# Mutations in a minibinder against PdtaR

The target was PdtaR, a putative transcriptional regulatory protein from Alphaproteobacteria; the sequence used may represent a single domain. The site consisted mainly of a helix bearing hydrophobic and acidic side chains and a neighbouring loop.

Target sequence: MTQTDMTETTDVHRDILIVEDEAIVALDLKFIVEDMGLGTIGPCPTVRQGLREANANCPDIAILDVNLLDGEVYALADVLRDQHVPLIFHSAHADPVELAKRYPGAAFCPKPTTPYQIEDCVKAALSRLQ

Starting minibinder, 86 residues: MTPEEYRREVDRMVGWQLRLIRRIALRFAKMYGSREIMEVAELAEENFKALRAGRLGLSDRGKRELAQAMLRRFHALYIENKRRAQ

Here is the predicted structure of the unmutated complex.
Amino acid sequence: MTQTDMTETTDVHRDILIVEDEAIVALDLKFIVEDMGLGTIGPCPTVRQGLREANANCPDIAILDVNLLDGEVYALADVLRDQHVPLIFHSAHADPVELAKRYPGAAFCPKPTTPYQIEDCVKAALSRLQ
Amino acid sequence: MTPEEYRREVDRMVGWQLRLIRRIALRFAKMYGSREIMEVAELAEENFKALRAGRLGLSDRGKRELAQAMLRRFHALYIENKRRAQ
């Protein structure tokens, strides 16, 4: 990998796992990510589907809501953390202090948010990939 | 949380939901050529303007219920239009 300042190069494809149970929010996230030139996995409305997709695919980054149709996201987030996948928490009701203890280095992009804020969180997570 | 703090949070979240619905509905109305989806975008914009002006005329619970109803309606229209395009 060259150290040239080439973000989102055409030589490197990145896939972002999206886990969100509100379908329209999930579509918004998908479009934001795809408009950045990145691929998406999901969106997954449940922890169970998120686990299946994480195991079947190798996500480069994950955008996670905390509360999903089948419970809280932590079983999935733990798997992704142990795989060294950068995490972005996009939730209305989360304690960022507790999340930071459990997931060091995770980004927090709480609801409500703008597309620009989502893009910034994704760009920061991309910069951590080597 | 005080009643005033709660009202401000409801207004922020509902405002966000209405703007999100409008943005995504406009994109899909173009994609599917759907008048029904365009009407959702227009209604979301009208409700957002009324919310920001303090003229929506709903309780905090009513605002939340409105946003949820609009999310459900848009999602149903999205699913139906996606199915038709296949």

Binder helix 1 lay along the target helix from Ile24 to Asp35 and reached the target loop at Lys111, Pro112 and Thr113. Binder helix 3 also touched target Ile24, which is distinct from the binder's own Ile24. All structures and binding effects described here were computed, and none is an experimental finding. Each design was made from, and compared with, the current lead, initially the starting minibinder.

## 1. W16T

Binder Trp16, in helix 1, rested against target Val25, Lys111 and Pro112 and hydrogen-bonded to the backbone of target Thr113. Introduced into the binder, W16T gave a predicted affinity that was severely compromised. No reliable binding pose emerged. Threonine was probably too short to cover the loop or reach its backbone as the indole ring had.

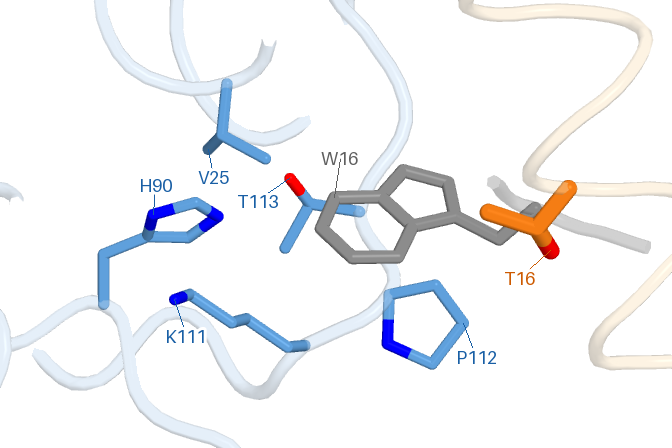
W16T near target Val25, His90, Lys111, Pro112 and Thr113, with the old side chain in gray, the new one in orange and target residues in blue. Here and below, any dashes link polar atoms that lie close in one sampled model; a bond that most other predictions lack is treated as absent in the text.

## 2. R27M

Binder Arg27, in helix 1, lay against target Phe31 and formed a salt bridge with target Asp35. With R27M in place, the binder was predicted to bind far more loosely. The complex could not be modelled with confidence. Methionine can mimic the nonpolar stem of arginine but not its charge, suggesting that the salt bridge mattered.

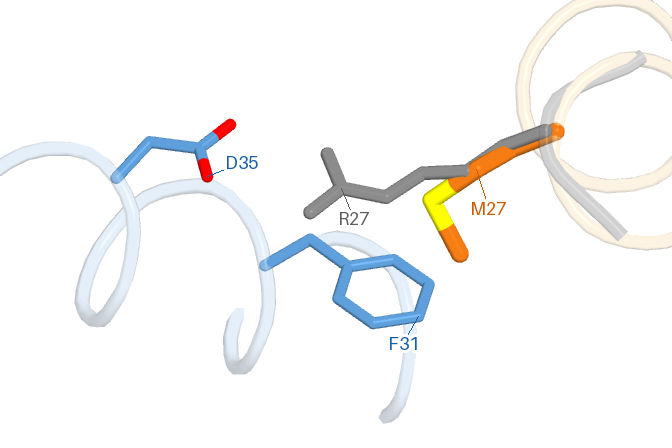
R27M laid onto the current lead's pose, with target Phe31 and Asp35.

## 3. M13T

Binder Met13, in helix 1, touched target Pro112. The computed binding call for M13T was a large loss. Thr13 made no persistent target contact, and binder Trp16 lost its hydrogen bond to target Thr113. The long methionine side chain may have helped seat this end of the helix, and its tryptophan, against the loop.

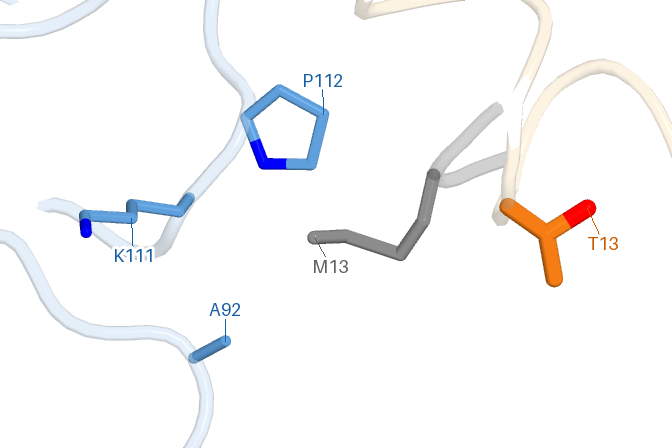
M13T with target Ala92, Lys111 and Pro112.

## 4. I24R

Binder Ile24, in helix 1, sat among target Ile24, Asp28 and Phe31. Introducing I24R sharply reduced the modelled affinity. The binder had no dependable placement on the target. Although target Asp28 offered a possible charge partner, a long, charged side chain probably fitted poorly into this largely nonpolar space.

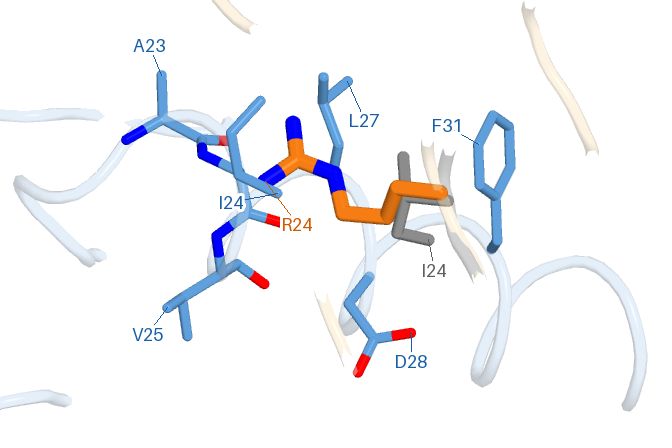
I24R laid onto the current lead's pose, with target Ala23, Ile24, Val25, Leu27, Asp28 and Phe31.

## 5. F28E

Binder Phe28, in helix 1, contacted target Leu27 and Phe31. Once it carried F28E, the binder was expected to bind more loosely. Glu28 only grazed target Phe31. Binder Phe74 gained contact with target Leu27, while binder Trp16 lost contact with target Val25. A carboxylate was likely a poor cover for the hydrophobic patch, particularly on an already acidic helix.

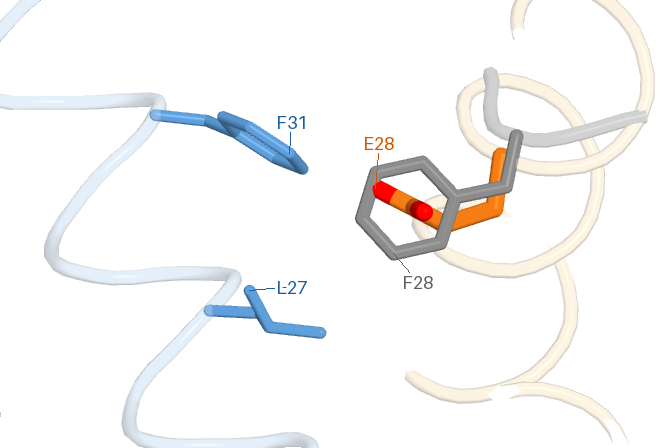
F28E with target Leu27 and Phe31.

## 6. L20V

Binder Leu20, in helix 1, touched target Ile24, Val25 and Asp28. The predicted binding call for L20V was a gain, and this design became the current lead. Val20 kept the contacts with target Ile24 and Asp28 but no longer reached Val25. The contacts alone did not explain the gain; a smaller side chain may have let the two helices settle together more comfortably.

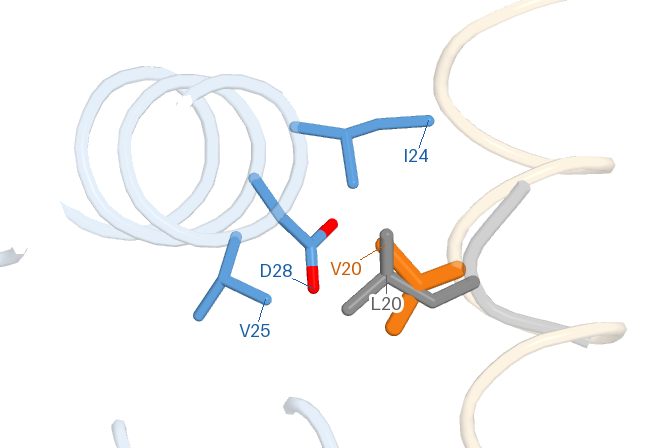
L20V with target Ile24, Val25 and Asp28.

## 7. I24F/R27L

In the current lead, binder Ile24 touched target Ile24, Leu27, Asp28 and Phe31, while binder Arg27 engaged target Phe31 and Asp35. Introduced together, I24F/R27L gave a much lower predicted affinity. No trustworthy pose was obtained. Phenylalanine may have crowded the interface, and leucine could not form a salt bridge, but the two effects were not separated.

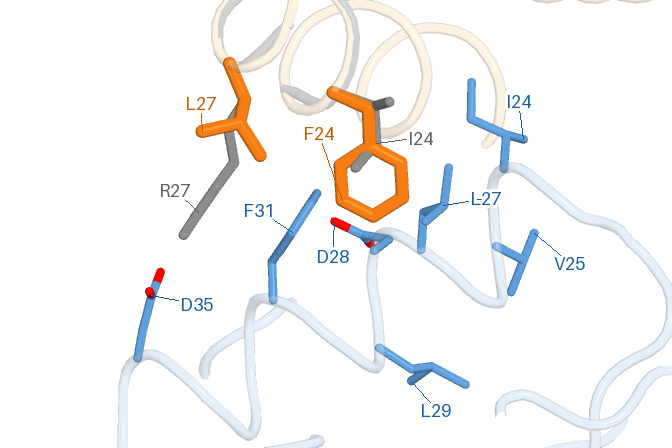
I24F/R27L laid onto the current lead's pose, with target residues including Ile24, Leu27, Asp28, Phe31 and Asp35.

## 8. R23K/I24L

Binder Arg23, in helix 1, formed a salt bridge with target Asp28 and touched target Pro115; the adjacent binder Ile24 faced the middle of the target helix. With R23K/I24L, the binder was predicted to hold the target far more loosely. Its position on the target was uncertain. Since charge and hydrophobicity were preserved, side-chain reach or shape probably mattered at one or both positions.

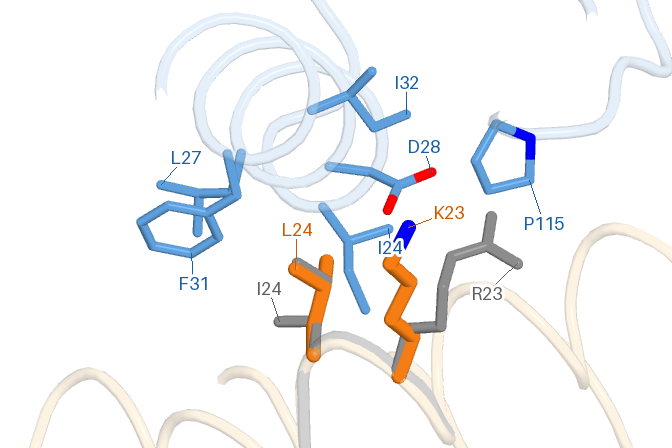
R23K/I24L laid onto the current lead's pose, with target Ile24, Leu27, Asp28, Phe31, Ile32 and Pro115.

## 9. V20A/R27K

Binder Val20 contacted target Ile24 and Asp28, and binder Arg27 spanned target Phe31 and Asp35. The computed call for V20A/R27K was a large loss of binding. No well-defined complex resulted. Alanine may have left a gap, and lysine lacks the flat guanidinium group that suits both an aromatic ring and a carboxylate. Either mutation could have been responsible.

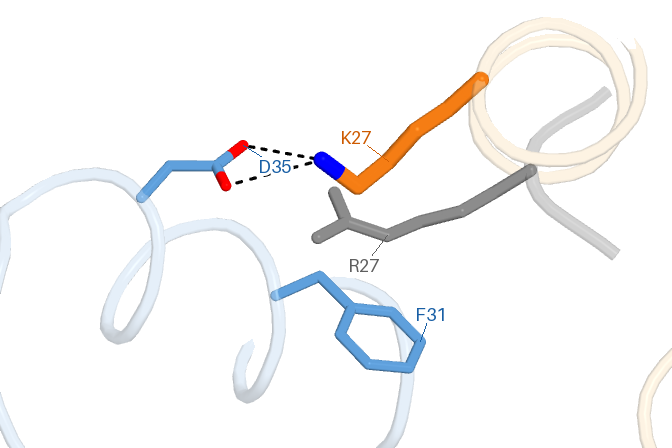
R27K with target Phe31 and Asp35.

## 10. L71K

Binder Leu71, in helix 3, leaned on target Ile24. Introduced into the binder, L71K improved the predicted affinity, and the current lead became L20V/L71K. Lys71 still touched target Ile24 and also lay against target Glu22, forming a salt bridge with it. Its nonpolar stem apparently stood in for leucine while its amino group added a charge pair at the edge of the site.

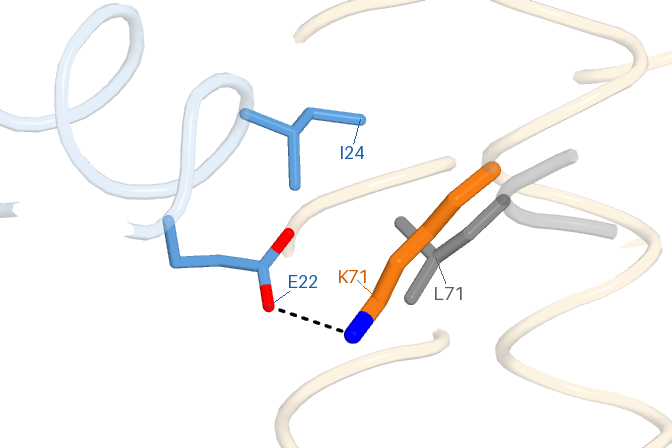
L71K with target Glu22 and Ile24.

## 11. I24N

Binder Ile24 remained nestled among target Ile24, Leu27, Asp28 and Phe31. Once I24N was made, the modelled binder bound much more loosely. Asn24 touched target Ile24 and hydrogen-bonded to its backbone but lost the other partners, while binder Tyr78 gained contact with target Leu27. The hydrogen bond probably could not repay the lost packing and the cost of burying a polar amide.

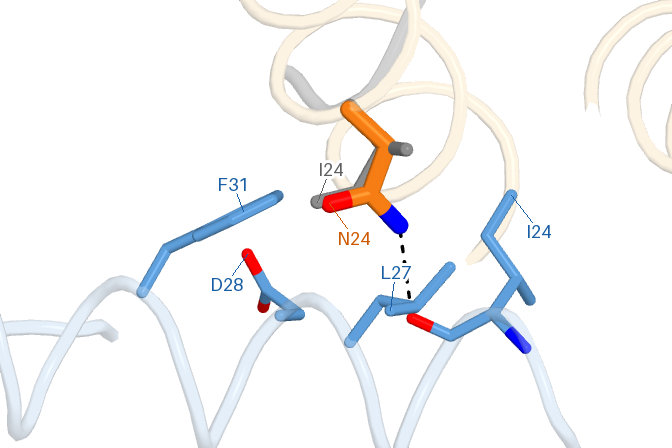
I24N with target Ile24, Leu27, Asp28 and Phe31.

## 12. I24V/F28L

Binder Ile24 and Phe28 both touched target Phe31, and the isoleucine also met target Ile24, Leu27 and Asp28. The predicted binding call for I24V/F28L was a gain, and both mutations joined L20V/L71K in the current lead.

Val24 retained the isoleucine's partners except target Phe31, which Leu28 still covered. Binder Phe74 and Tyr78, in helix 3, both gained contact with target Leu27. Smaller side chains that stayed hydrophobic may have allowed helix 3 to approach the target, although neither mutation was tested alone.

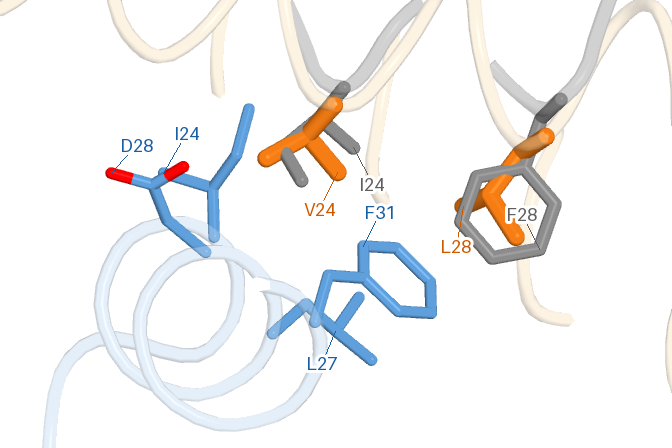
I24V/F28L with target Ile24, Leu27, Asp28 and Phe31.

## 13. W16D

Binder Trp16 still contacted target Val25, Lys111 and Pro112 and the backbone of target Thr113. Introducing W16D left the computed affinity greatly weakened. Asp16 had no lasting contact with the target, and binder Val20 lost its contact with target Ile24. As with threonine, a short polar side chain seemed unable to replace the indole, and the disturbance extended to the next helical turn.

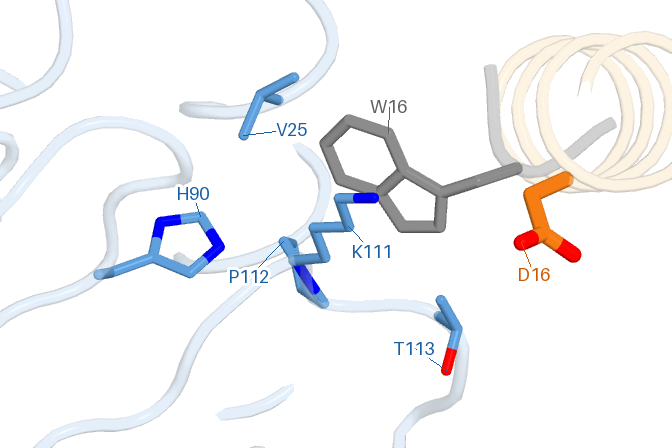
W16D with target Val25, His90, Lys111, Pro112 and Thr113.

## 14. F74Y

Binder Phe74 lay against target Ile24 and Leu27. With F74Y, the binder was predicted to bind about as before, and the current lead was retained. Tyr74 touched only target Ile24, while binder Leu28 picked up target Leu27. This exchange of hydrophobic contacts may have roughly balanced out.

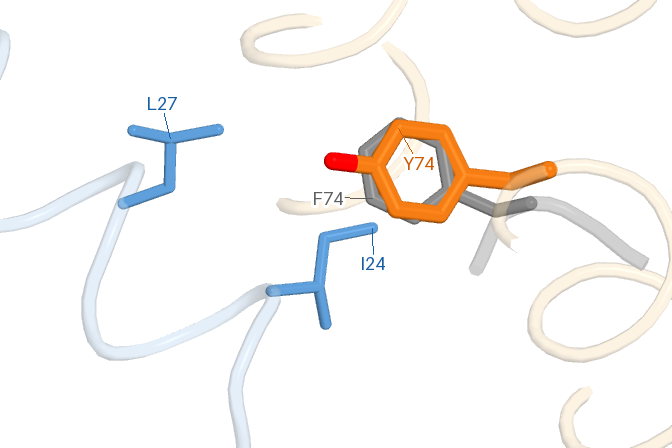
F74Y with target Ile24 and Leu27.

## 15. I21M/F74T

Binder Ile21, in helix 1, touched target Ile24, and binder Phe74 touched target Ile24 and Leu27. The computed binding call for I21M/F74T was essentially no change, so neither mutation was carried forward. Met21 only brushed target Ile24, Thr74 kept that contact but not target Leu27, and binder His75 gained contact with target Ala23. An aromatic ring at binder position 74 appeared dispensable here, although compensation between the mutations could not be excluded.

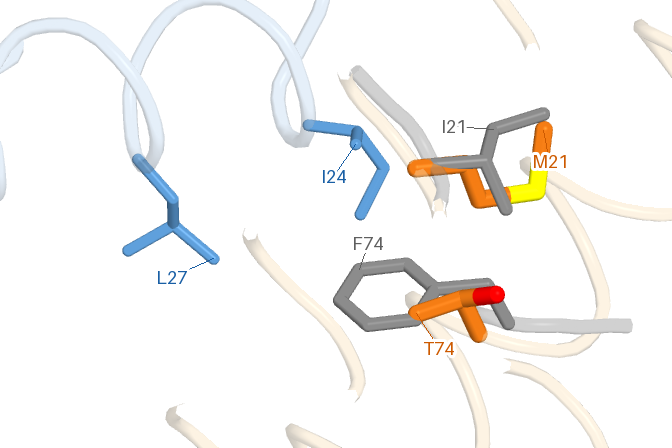
I21M/F74T with target Ile24 and Leu27.

## 16. V20I/R27Y

Binder Val20 met target Ile24 and Asp28, while binder Arg27 lay on target Phe31 and paired with target Asp35. Introduced into the binder, V20I/R27Y gave a predicted affinity that was heavily compromised. Ile20 kept the valine's partners, and Tyr27 touched target Phe31 but made no salt bridge. Loss of that charge pair was the likelier cause, in keeping with R27M, though the extra bulk at binder position 20 may have contributed.

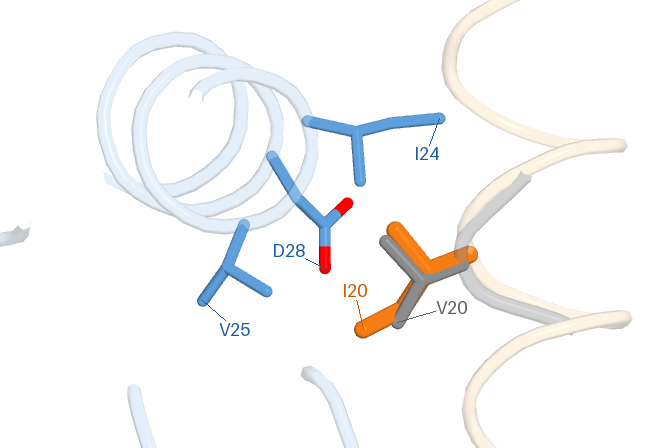
V20I with target Ile24, Val25 and Asp28.

## The best design

The best design overall was design 12, carrying L20V/I24V/F28L/L71K. It was predicted to bind far better than the starting minibinder, and its interface was modelled with confidence.

Final sequence: MTPEEYRREVDRMVGWQLRVIRRVALRLAKMYGSREIMEVAELAEENFKALRAGRLGLSDRGKRELAQAMKRRFHALYIENKRRAQ

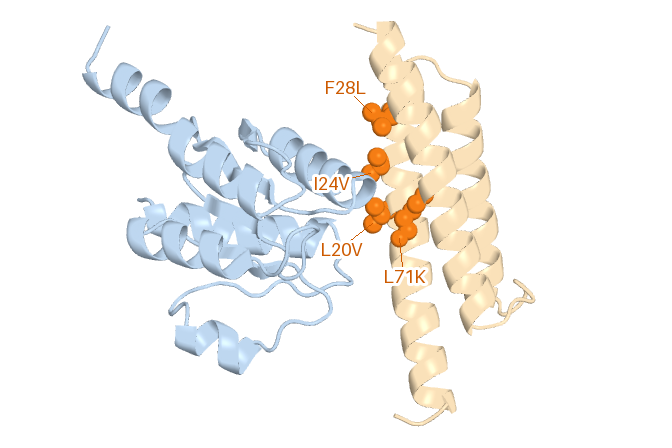
The whole final complex, with the target in pale blue, the binder in pale orange and the side chains that differ from the start as orange spheres.

## What the target wants from a binder

At the target loop, the predictions favored large side chains on binder helix 1: Trp16 to cover target Val25, Lys111 and Pro112 and hydrogen-bond to the Thr113 backbone, with binder Met13 beside it. Short polar replacements at either position were strongly disfavored.

Along the target helix, they favored compact hydrophobic residues, with valine at binder position 20 and the pair of binder Val24 and Leu28 together covering target Ile24, Leu27 and Phe31. Around this core they favored positive charges matched to the target's acids: binder Arg23 with target Asp28, binder Arg27 with target Asp35, and binder Lys71 with target Glu22. Binder positions 21 and 74 tolerated the substitutions tried.

The predictions argued against polar or charged residues at binder position 24, an acid at 28 and removal of the charge at 27. Lysine at binder position 23 or 27, leucine or phenylalanine at 24, and alanine or isoleucine at 20 also warranted caution, although each appeared only in a double mutant and its own share of the predicted loss remained unknown.